# Fitting a nanobody to a C39 peptidase domain

A binder for this site has to cover nonpolar side chains that lie among polar and charged ones, on a surface where a helix meets a set of strands. The chemical problem is to shield the oily parts from water without crowding them or stranding their polar neighbours. The target is a cysteine peptidase family C39 domain-containing protein from Gammaproteobacteria, and the sequence may represent just one domain of it.

Target: MDSCHKIDYGLYALEILAQYHNVSVNLEEIKHRFDTDGTGLGLTSWLLAAKSLELKVKQVKKTIDRLNFISLPALVWREDGRHFILTKVSKEANRYLIFDLEQRNPRVLEQSEFEALYQGHIIL

Starting nanobody: QLQLVESGGGLVQAGGSMRLSCAASRNVFFDEVGWHRQAPGKQRELVAKIVAFFIDYADSVKGRFTISRDNTKNTVYLQMNSLKVEDTAVYYCAAYDFFPDRTYWGQGTQVTVSS

The two are predicted to dock like this:
Amino acid sequence: MDSCHKIDYGLYALEILAQYHNVSVNLEEIKHRFDTDGTGLGLTSWLLAAKSLELKVKQVKKTIDRLNFISLPALVWREDGRHFILTKVSKEANRYLIFDLEQRNPRVLEQSEFEALYQGHIIL
Amino acid sequence: QLQLVESGGGLVQAGGSMRLSCAASRNVFFDEVGWHRQAPGKQRELVAKIVAFFIDYADSVKGRFTISRDNTKNTVYLQMNSLKVEDTAVYYCAAYDFFPDRTYWGQGTQVTVSS
């Protein structure tokens, strides 16, 4: 029986952010408890999974000009599931450092690139 | 400015073990942090690197060296086992800060493996 190799970037982000906070994650347990239909973690399930790991998380809507004032790292939530982690914002407000979950590496985004990706939803 | 301070080096017999530590002056979880080494008369070479939990090793140390981190201490470690005389070098901790696109280096710690 062939398995589907669809990557759940929400689950990947959860593991990275948990390790950032020195919290061990059992991914199979998380998937069993919170991704029961196998389609990946939705926003509500993601928040519940993070809270089960005792991570202090809150989904908020923030305009780009307010991102200089939030605690980082933070998970930028995208409707298409191609989430990324915002790790640093330049005081000049023209450049953004992200951890790209697809490429598995940090990446610097200029203002126009970030605007094209950011949809206004971020998990603190 | 990011400051990096290596410790743990010294003299060890071949076949022995040693752990190096690199203490950073700030959180480096999302920076590219690595250990490099330079033997006399040789170019500096990457030994191991870590970003978040993604790790790469040079072929010459795979299976013998382990890079790890303790994010609560802003510290990255290099556990070196089954040491060989060829591992003798000055070991440097380095962190690549994508923002402002700069590599920061520690002062280095000498590792000497005697036969």
């Amino acid at each position: 029986m062939d398995s589907c190799h669809k990557i759940d970037y929400g689950l990947y982000a959860l593991e990275i952010l948990a390790q950032y906070h020195n919290v061990s994650v059992n991914l199979e347990e998380i998937k069993h408890r919170f991704d029961t239909d196998g389609t990946g973690l939705g926003l509500t399930s993601w928040l519940l999974a993070a809270k089960s790991l005792e991570l202090k998380v809150k989904q908020v809507k923030k305009t780009i000009d307010r991102l200089n004032f939030i605690s980082l790292p933070a998970l930028v939530w995208r409707e298409d599931g191609r989430h990324f982690i915002l790790t640093k914002v330049s005081k000049e407000a023209n450049r953004y450092l992200i951890f790209d979950l697809e490429q598995r590496n940090p990446r610097v985004l200029e203002q126009s690139e970030f605007e094209a990706l950011y949809q206004g939803h971020i998990i603190l | 400015q990011l400051q990096l301070v290596e410790s743990g080096g010294g003299l060890v017999q071949a076949g022995g073990s040693m752990r190096l530590s690199c203490a950073a002056s700030r959180n480096v979880f999302f920076d590219e942090v690595g250990w490099h080494r330079q033997a006399p008369g040789k170019q500096r070479e990457l030994v191991a690197k870590i970003v978040a939990f993604f790790i790469d090793y040079a072929d010459s140390v795979k299976g013998r060296f382990t890079i790890s981190r303790d994010n609560t201490k802003n510290t990255v470690y290099l556990q070196m086992n089954s040491l060989k005389v060829e591992d003798t070098a000055v070991y440097y901790c380095a962190a690549y800060d994508f923002f402002p696109d700069r590599t920061y280096w520690g002062q280095g710690t000498q590792v000497t493996v005697s036969s």

Every structure and every effect on binding described here is computed, not measured. Numbering is sequential along each chain and follows no antibody scheme. Each candidate is made from the best design so far, the incumbent, and compared with it.

## CDR2, between helix and strands

A52F, in the binder's CDR2 loop, gives a far poorer predicted binder. Ala52 only grazes target Ile16. The new ring reaches target Phe99, but binder Phe30 loses its contacts with target Ile16, Ile85 and Phe99, which suggests that the added bulk displaces a well-seated neighbour.

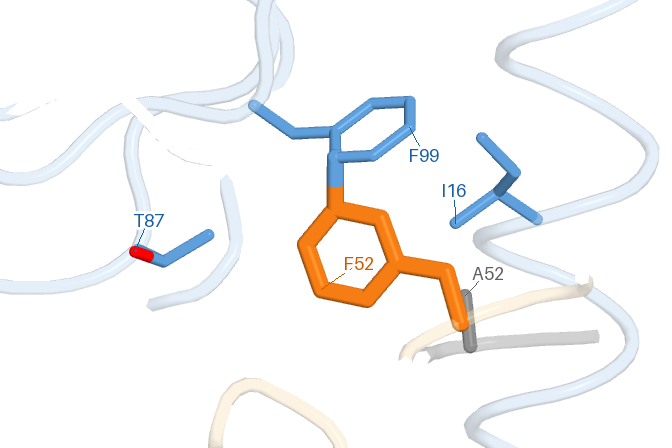
A52F is shown with target Ile16, Thr87 and Phe99, the old side chain in gray, the new one in orange and target residues in blue. Throughout, dashed lines are the polar contacts of just the one model drawn; the text goes by what most predictions agree on, which may be fewer bonds.

With V51Y, predicted binding is essentially unchanged. Tyrosine rests against target Phe99 and Pro106, as valine does. Elsewhere, binder Phe53 gains target Tyr12 and binder Asp70 hydrogen-bonds to target Asn22, while binder Phe30 loses some packing. These shifts may cancel, and the edit is not kept.

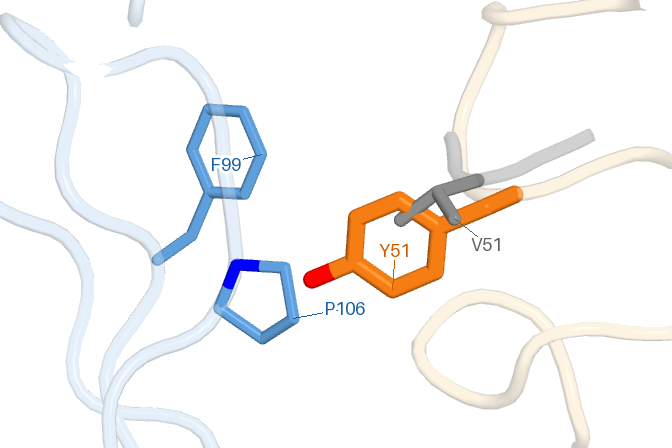
V51Y is shown with target Phe99 and Pro106.

F54D reduces predicted binding. Binder Phe54 lies against target Tyr12, Ile16, Phe99 and Arg104, whereas aspartate merely brushes Arg104. An acid might be expected to pair with that arginine, but no salt bridge forms to compensate for the missing ring.

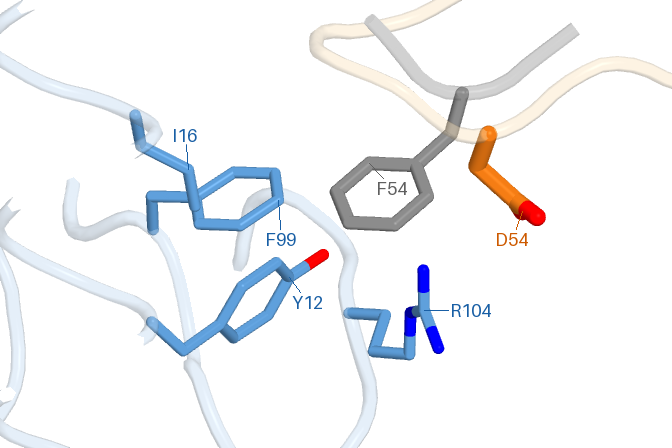
F54D is shown with target Tyr12, Ile16, Phe99 and Arg104.

## CDR1 and the helix face

The F29L candidate is a poorer predicted binder. In CDR1, Phe29 spans Ile16, Gln19 and Tyr20 on the target helix. Leucine keeps Gln19 and Tyr20 but loses Ile16, so hydrophobic character without the ring's reach seems insufficient.

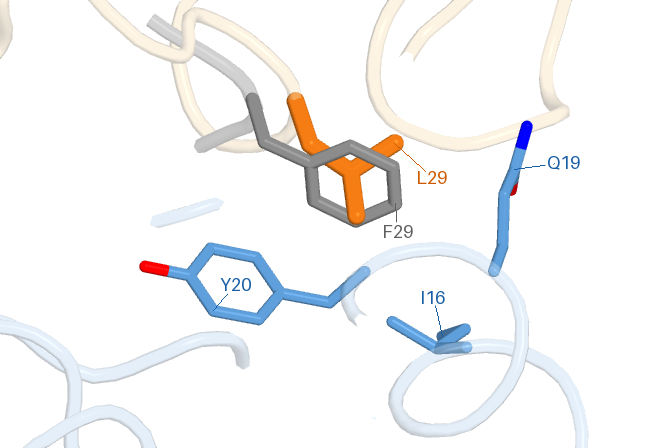
F29L is shown with target Ile16, Gln19 and Tyr20.

F30Y lowers predicted binding. Binder Phe30 sits in a largely nonpolar pocket formed by target Ile16, Tyr20, Pro73, Ile85, Thr87 and Phe99, and tyrosine touches the same residues. The contacts do not explain the result, though burying a hydroxyl without a partner is a plausible cost.

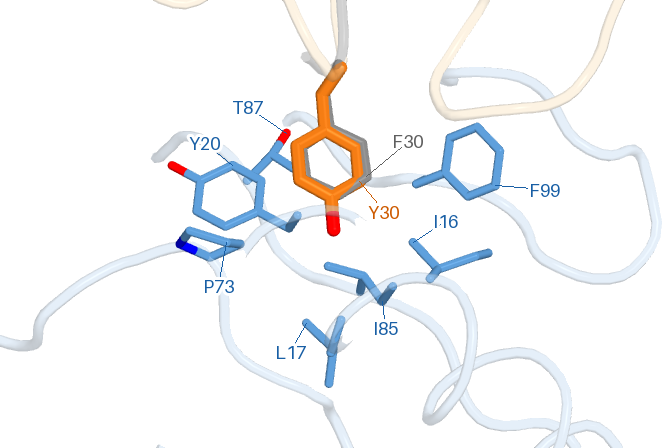
F30Y is shown among target Ile16, Tyr20, Pro73, Ile85, Thr87 and Phe99.

For F29I, predicted binding is reduced. Like leucine, isoleucine retains target Gln19 and Tyr20 but misses Ile16, and hydrogen bonds elsewhere rearrange. The loss shared by both aliphatic replacements supports the idea that a broad ring suits this stretch of helix.

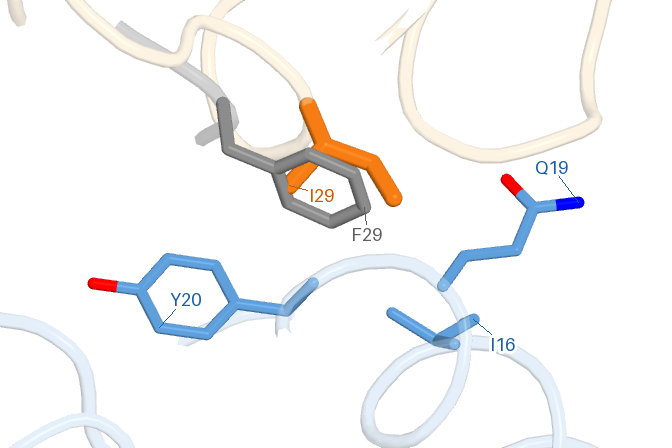
F29I is shown with target Ile16, Gln19 and Tyr20.

N27F/F30L makes a far poorer predicted binder. Binder position 27 touches target Tyr20 before and after. Leu30 keeps target Tyr20, Pro73 and Thr87 but gives up Ile16, Ile85 and Phe99. An underfilled pocket is a likely cause, although neither edit is tested alone.

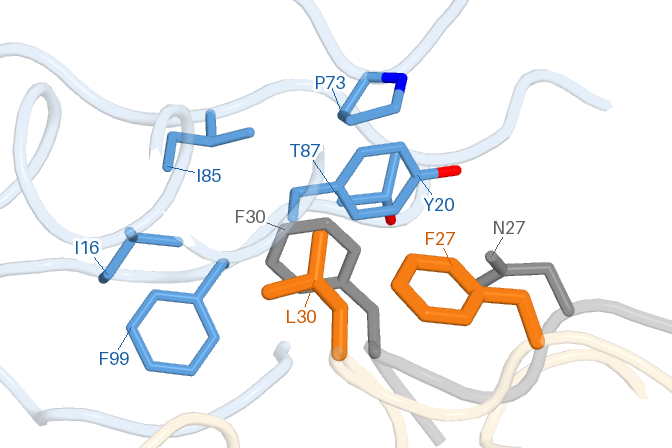
N27F/F30L is shown with target Ile16, Tyr20, Pro73, Ile85, Thr87 and Phe99.

## CDR2 and CDR3 along the strands

A52Y sharply reduces predicted binding. Where alanine skims target Ile16, tyrosine leans on target Phe99 and Pro106, and binder Phe30 sheds the same pocket contacts as with A52F. A ring at position 52 appears to gain its own contacts at the expense of more valuable ones.

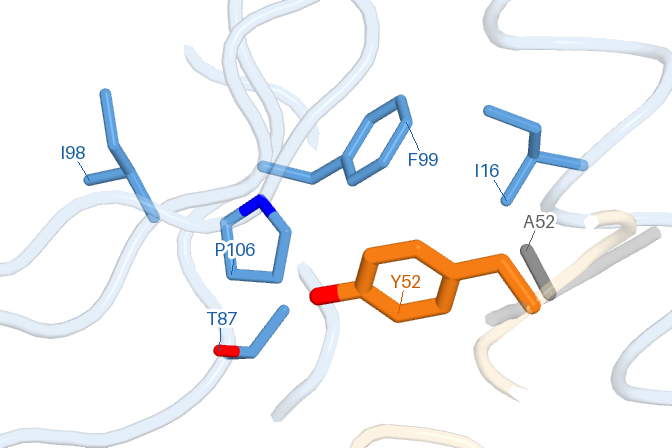
A52Y is shown with target Ile16, Thr87, Phe99 and Pro106.

In the binder's CDR3, F99Y leaves predicted binding about the same. The backbone hydrogen bond to target Lys88 persists, as do contacts with target Ser90 and Arg95. The ring trades packing against target Lys88 and Leu97 for Ala93 and Val108, apparently an even exchange. The starting design remains the incumbent.

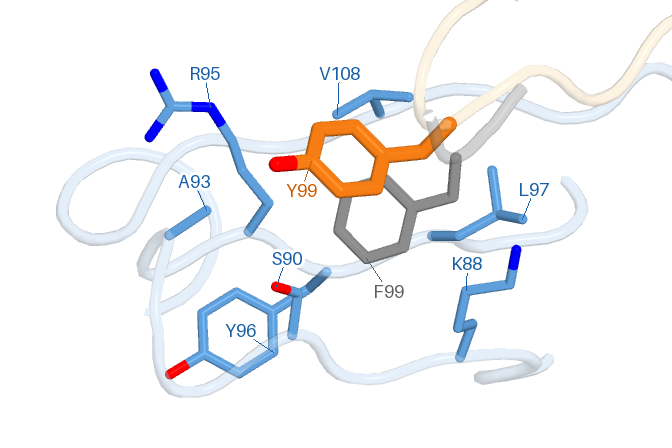
Binder edit F99Y is shown with target Lys88, Ser90, Ala93, Arg95, Leu97 and Val108.

F54Y/F98A yields a better predicted binder. Tyr54 keeps target Ile16, Phe99 and Arg104 but loses Tyr12, while Ala98 only skims target Leu97 and Pro106, which Phe98 covers. Binder Glu32 now meets target Pro106, and binder Asn27 leaves target Tyr20. The loops may settle differently, but the contacts offer no clear explanation and neither edit can be credited alone. Both are carried forward.

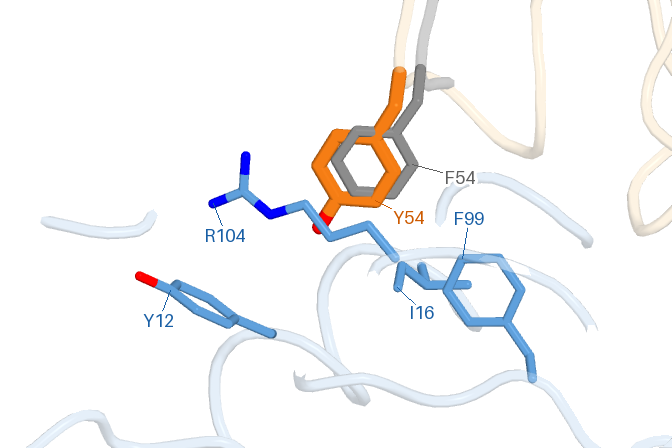
F54Y is shown with target Tyr12, Ile16, Phe99 and Arg104.

## Around target Pro106 and Lys88

E32P, in CDR1, improves predicted binding and joins the incumbent. Proline touches target Pro106, as glutamate does, but is uncharged and restricts the backbone, which may steady the loop against a nonpolar partner. Target Lys88 also loses both its salt bridge to binder Asp97 and its potentially repulsive closeness to binder Arg26.

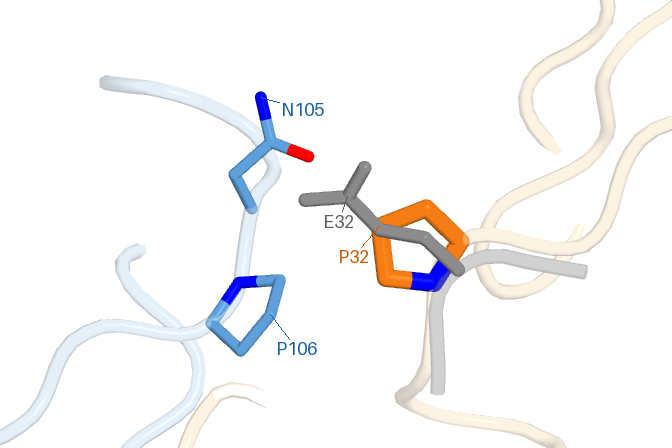
E32P is shown with target Asn105 and Pro106.

D97W makes no appreciable difference to predicted binding. Binder Asp97, in CDR3, now hardly reaches target Lys88, whereas tryptophan lies against it. The lysine gains a salt bridge to binder Asp31, and its hydrogen bond moves from the backbone of binder Phe99 to that of Ala98. These new contacts bring no evident advantage, so Asp97 stays.

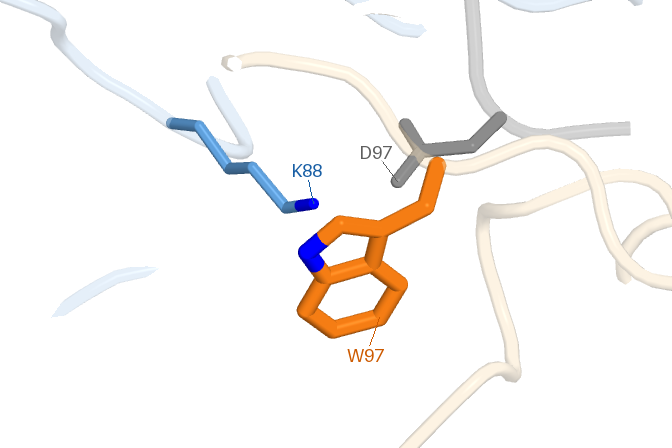
D97W is shown with target Lys88.

## The pocket and the surrounding strands

With F30S/F99Y, predicted binding is greatly reduced. Of the whole target pocket, Ser30 touches only Thr87. Binder Tyr99 contacts target Arg95 and Val108 but lacks the backbone hydrogen bond to Lys88. Because F99Y alone is neutral in the starting design, the emptied pocket is the likelier cause, though the background has since changed.

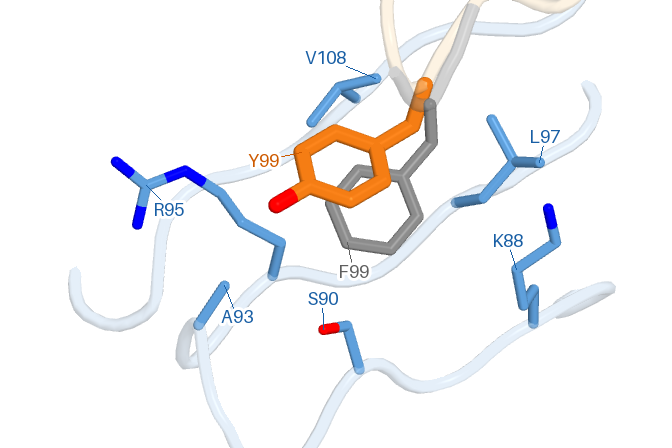
Binder edit F99Y is shown with target Lys88, Ser90, Ala93, Arg95, Leu97 and Val108.

The D97N candidate is level with the incumbent in predicted binding and is not adopted. Aspartate's marginal contact with target Lys88 disappears, as does the backbone hydrogen bond from binder Phe99. Together with D97W, this suggests that the charge at position 97 contributes little.

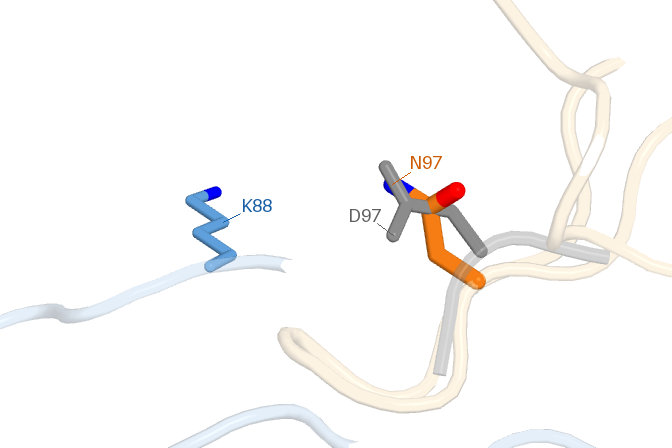
D97N is shown with target Lys88.

After A52G, predicted binding holds about steady. Alanine lightly touches target Ile16 and Phe99, glycine grazes only Ile16, and binder Tyr54 loses its own contact with that isoleucine. Position 52 seems to tolerate shrinking much better than it tolerates a ring. Alanine is retained.

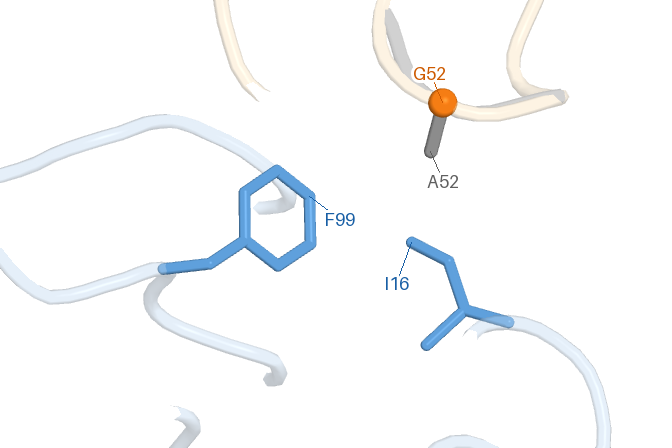
A52G is shown with target Ile16 and Phe99.

P32S produces a poorer predicted binder. Serine loses proline's contact with target Pro106 and finds no stable substitute. Binder Arg26 again approaches target Lys88, and the salt bridge from binder Asp97 returns. That arrangement also accompanies Glu32, consistent with proline helping through loop shape as well as packing.

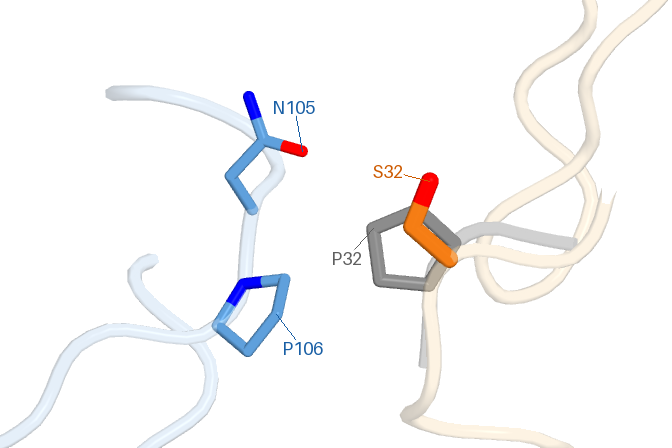
P32S is shown with target Asn105 and Pro106.

## Along the target helix

F53I, in CDR2, gives improved predicted binding and is carried forward. Isoleucine meets the same target residues as phenylalanine: Glu15, Ile16 and Gln19. Binder Ala52 now nestles against target Ile16 and Phe99, although binder Tyr54 loses Ile16 and binder Phe99 loses target Ser90 and its hydrogen bond to Lys88. The smaller side chain may let this part of CDR2 sit closer.

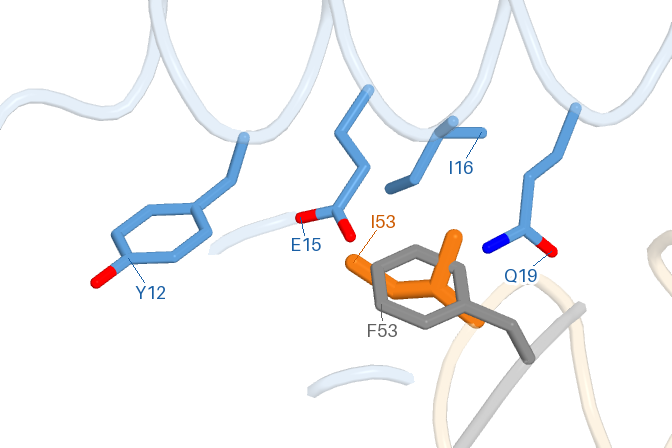
F53I is shown with target Tyr12, Glu15, Ile16 and Gln19.

F29L/F30T results in reduced predicted binding. Leu29 holds target Ile16 and Tyr20 here but loses Gln19, again covering less helix than phenylalanine. Thr30 retains only target Thr87 and Phe99. New contacts elsewhere, including a hydrogen bond from binder Arg69 to target Gln19, apparently cannot replace the rings, and the share due to each edit is unresolved.

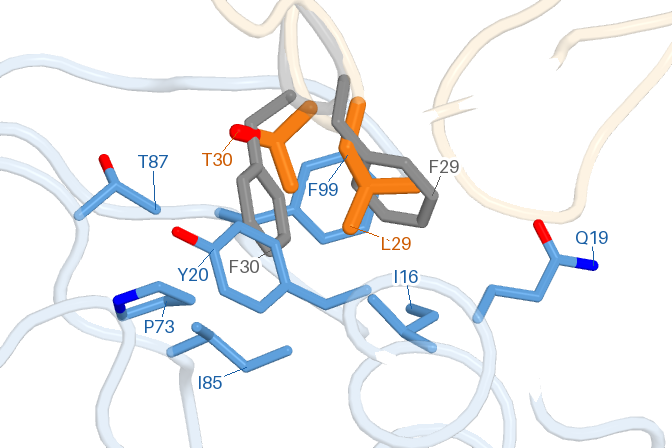
F29L/F30T is shown with target Ile16, Gln19, Tyr20, Pro73, Ile85, Thr87 and Phe99.

## The whole interface

The best design in the series carries E32P/F53I/F54Y/F98A. It is a far better predicted binder than the start, and its interface is modelled with confidence.

Final nanobody: QLQLVESGGGLVQAGGSMRLSCAASRNVFFDPVGWHRQAPGKQRELVAKIVAIYIDYADSVKGRFTISRDNTKNTVYLQMNSLKVEDTAVYYCAAYDAFPDRTYWGQGTQVTVSS

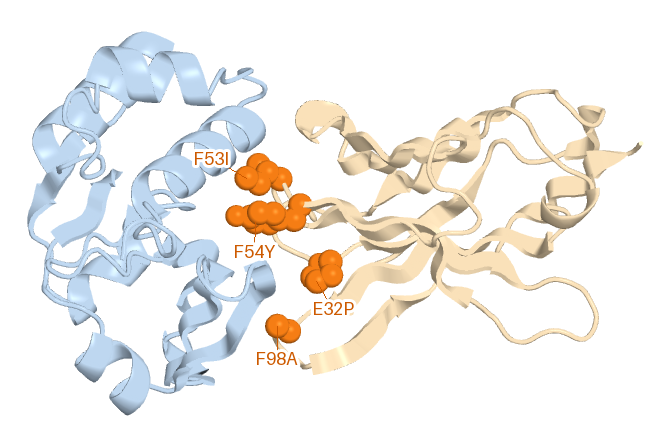
The final complex is shown with the target in pale blue, the binder in pale orange and side chains that differ from the start as orange spheres.

The predictions favor an interface built around two CDR1 phenylalanines. Binder Phe30 fills the pocket lined by target Ile16, Tyr20, Pro73, Ile85, Thr87 and Phe99, while binder Phe29 spans the adjacent helix. Proline is the preferred residue among those tried at binder position 32, against target Pro106.

In CDR2, they favor a small residue at 52, isoleucine over phenylalanine at 53, and an aromatic ring at 54 against target Phe99 and Arg104. Binder Tyr54 and Ala98 are supported only as a pair. Binder positions 51, 97 and 99 accept the replacements tried, and added contacts around target Lys88 bring no clear predicted gain.

The changes to avoid are an aliphatic side chain at binder position 29, a smaller or hydroxyl-bearing one at 30, a ring at 52 and aspartate at 54. Above all, the predictions favor keeping binder Phe30 seated in its pocket over adding contacts around it.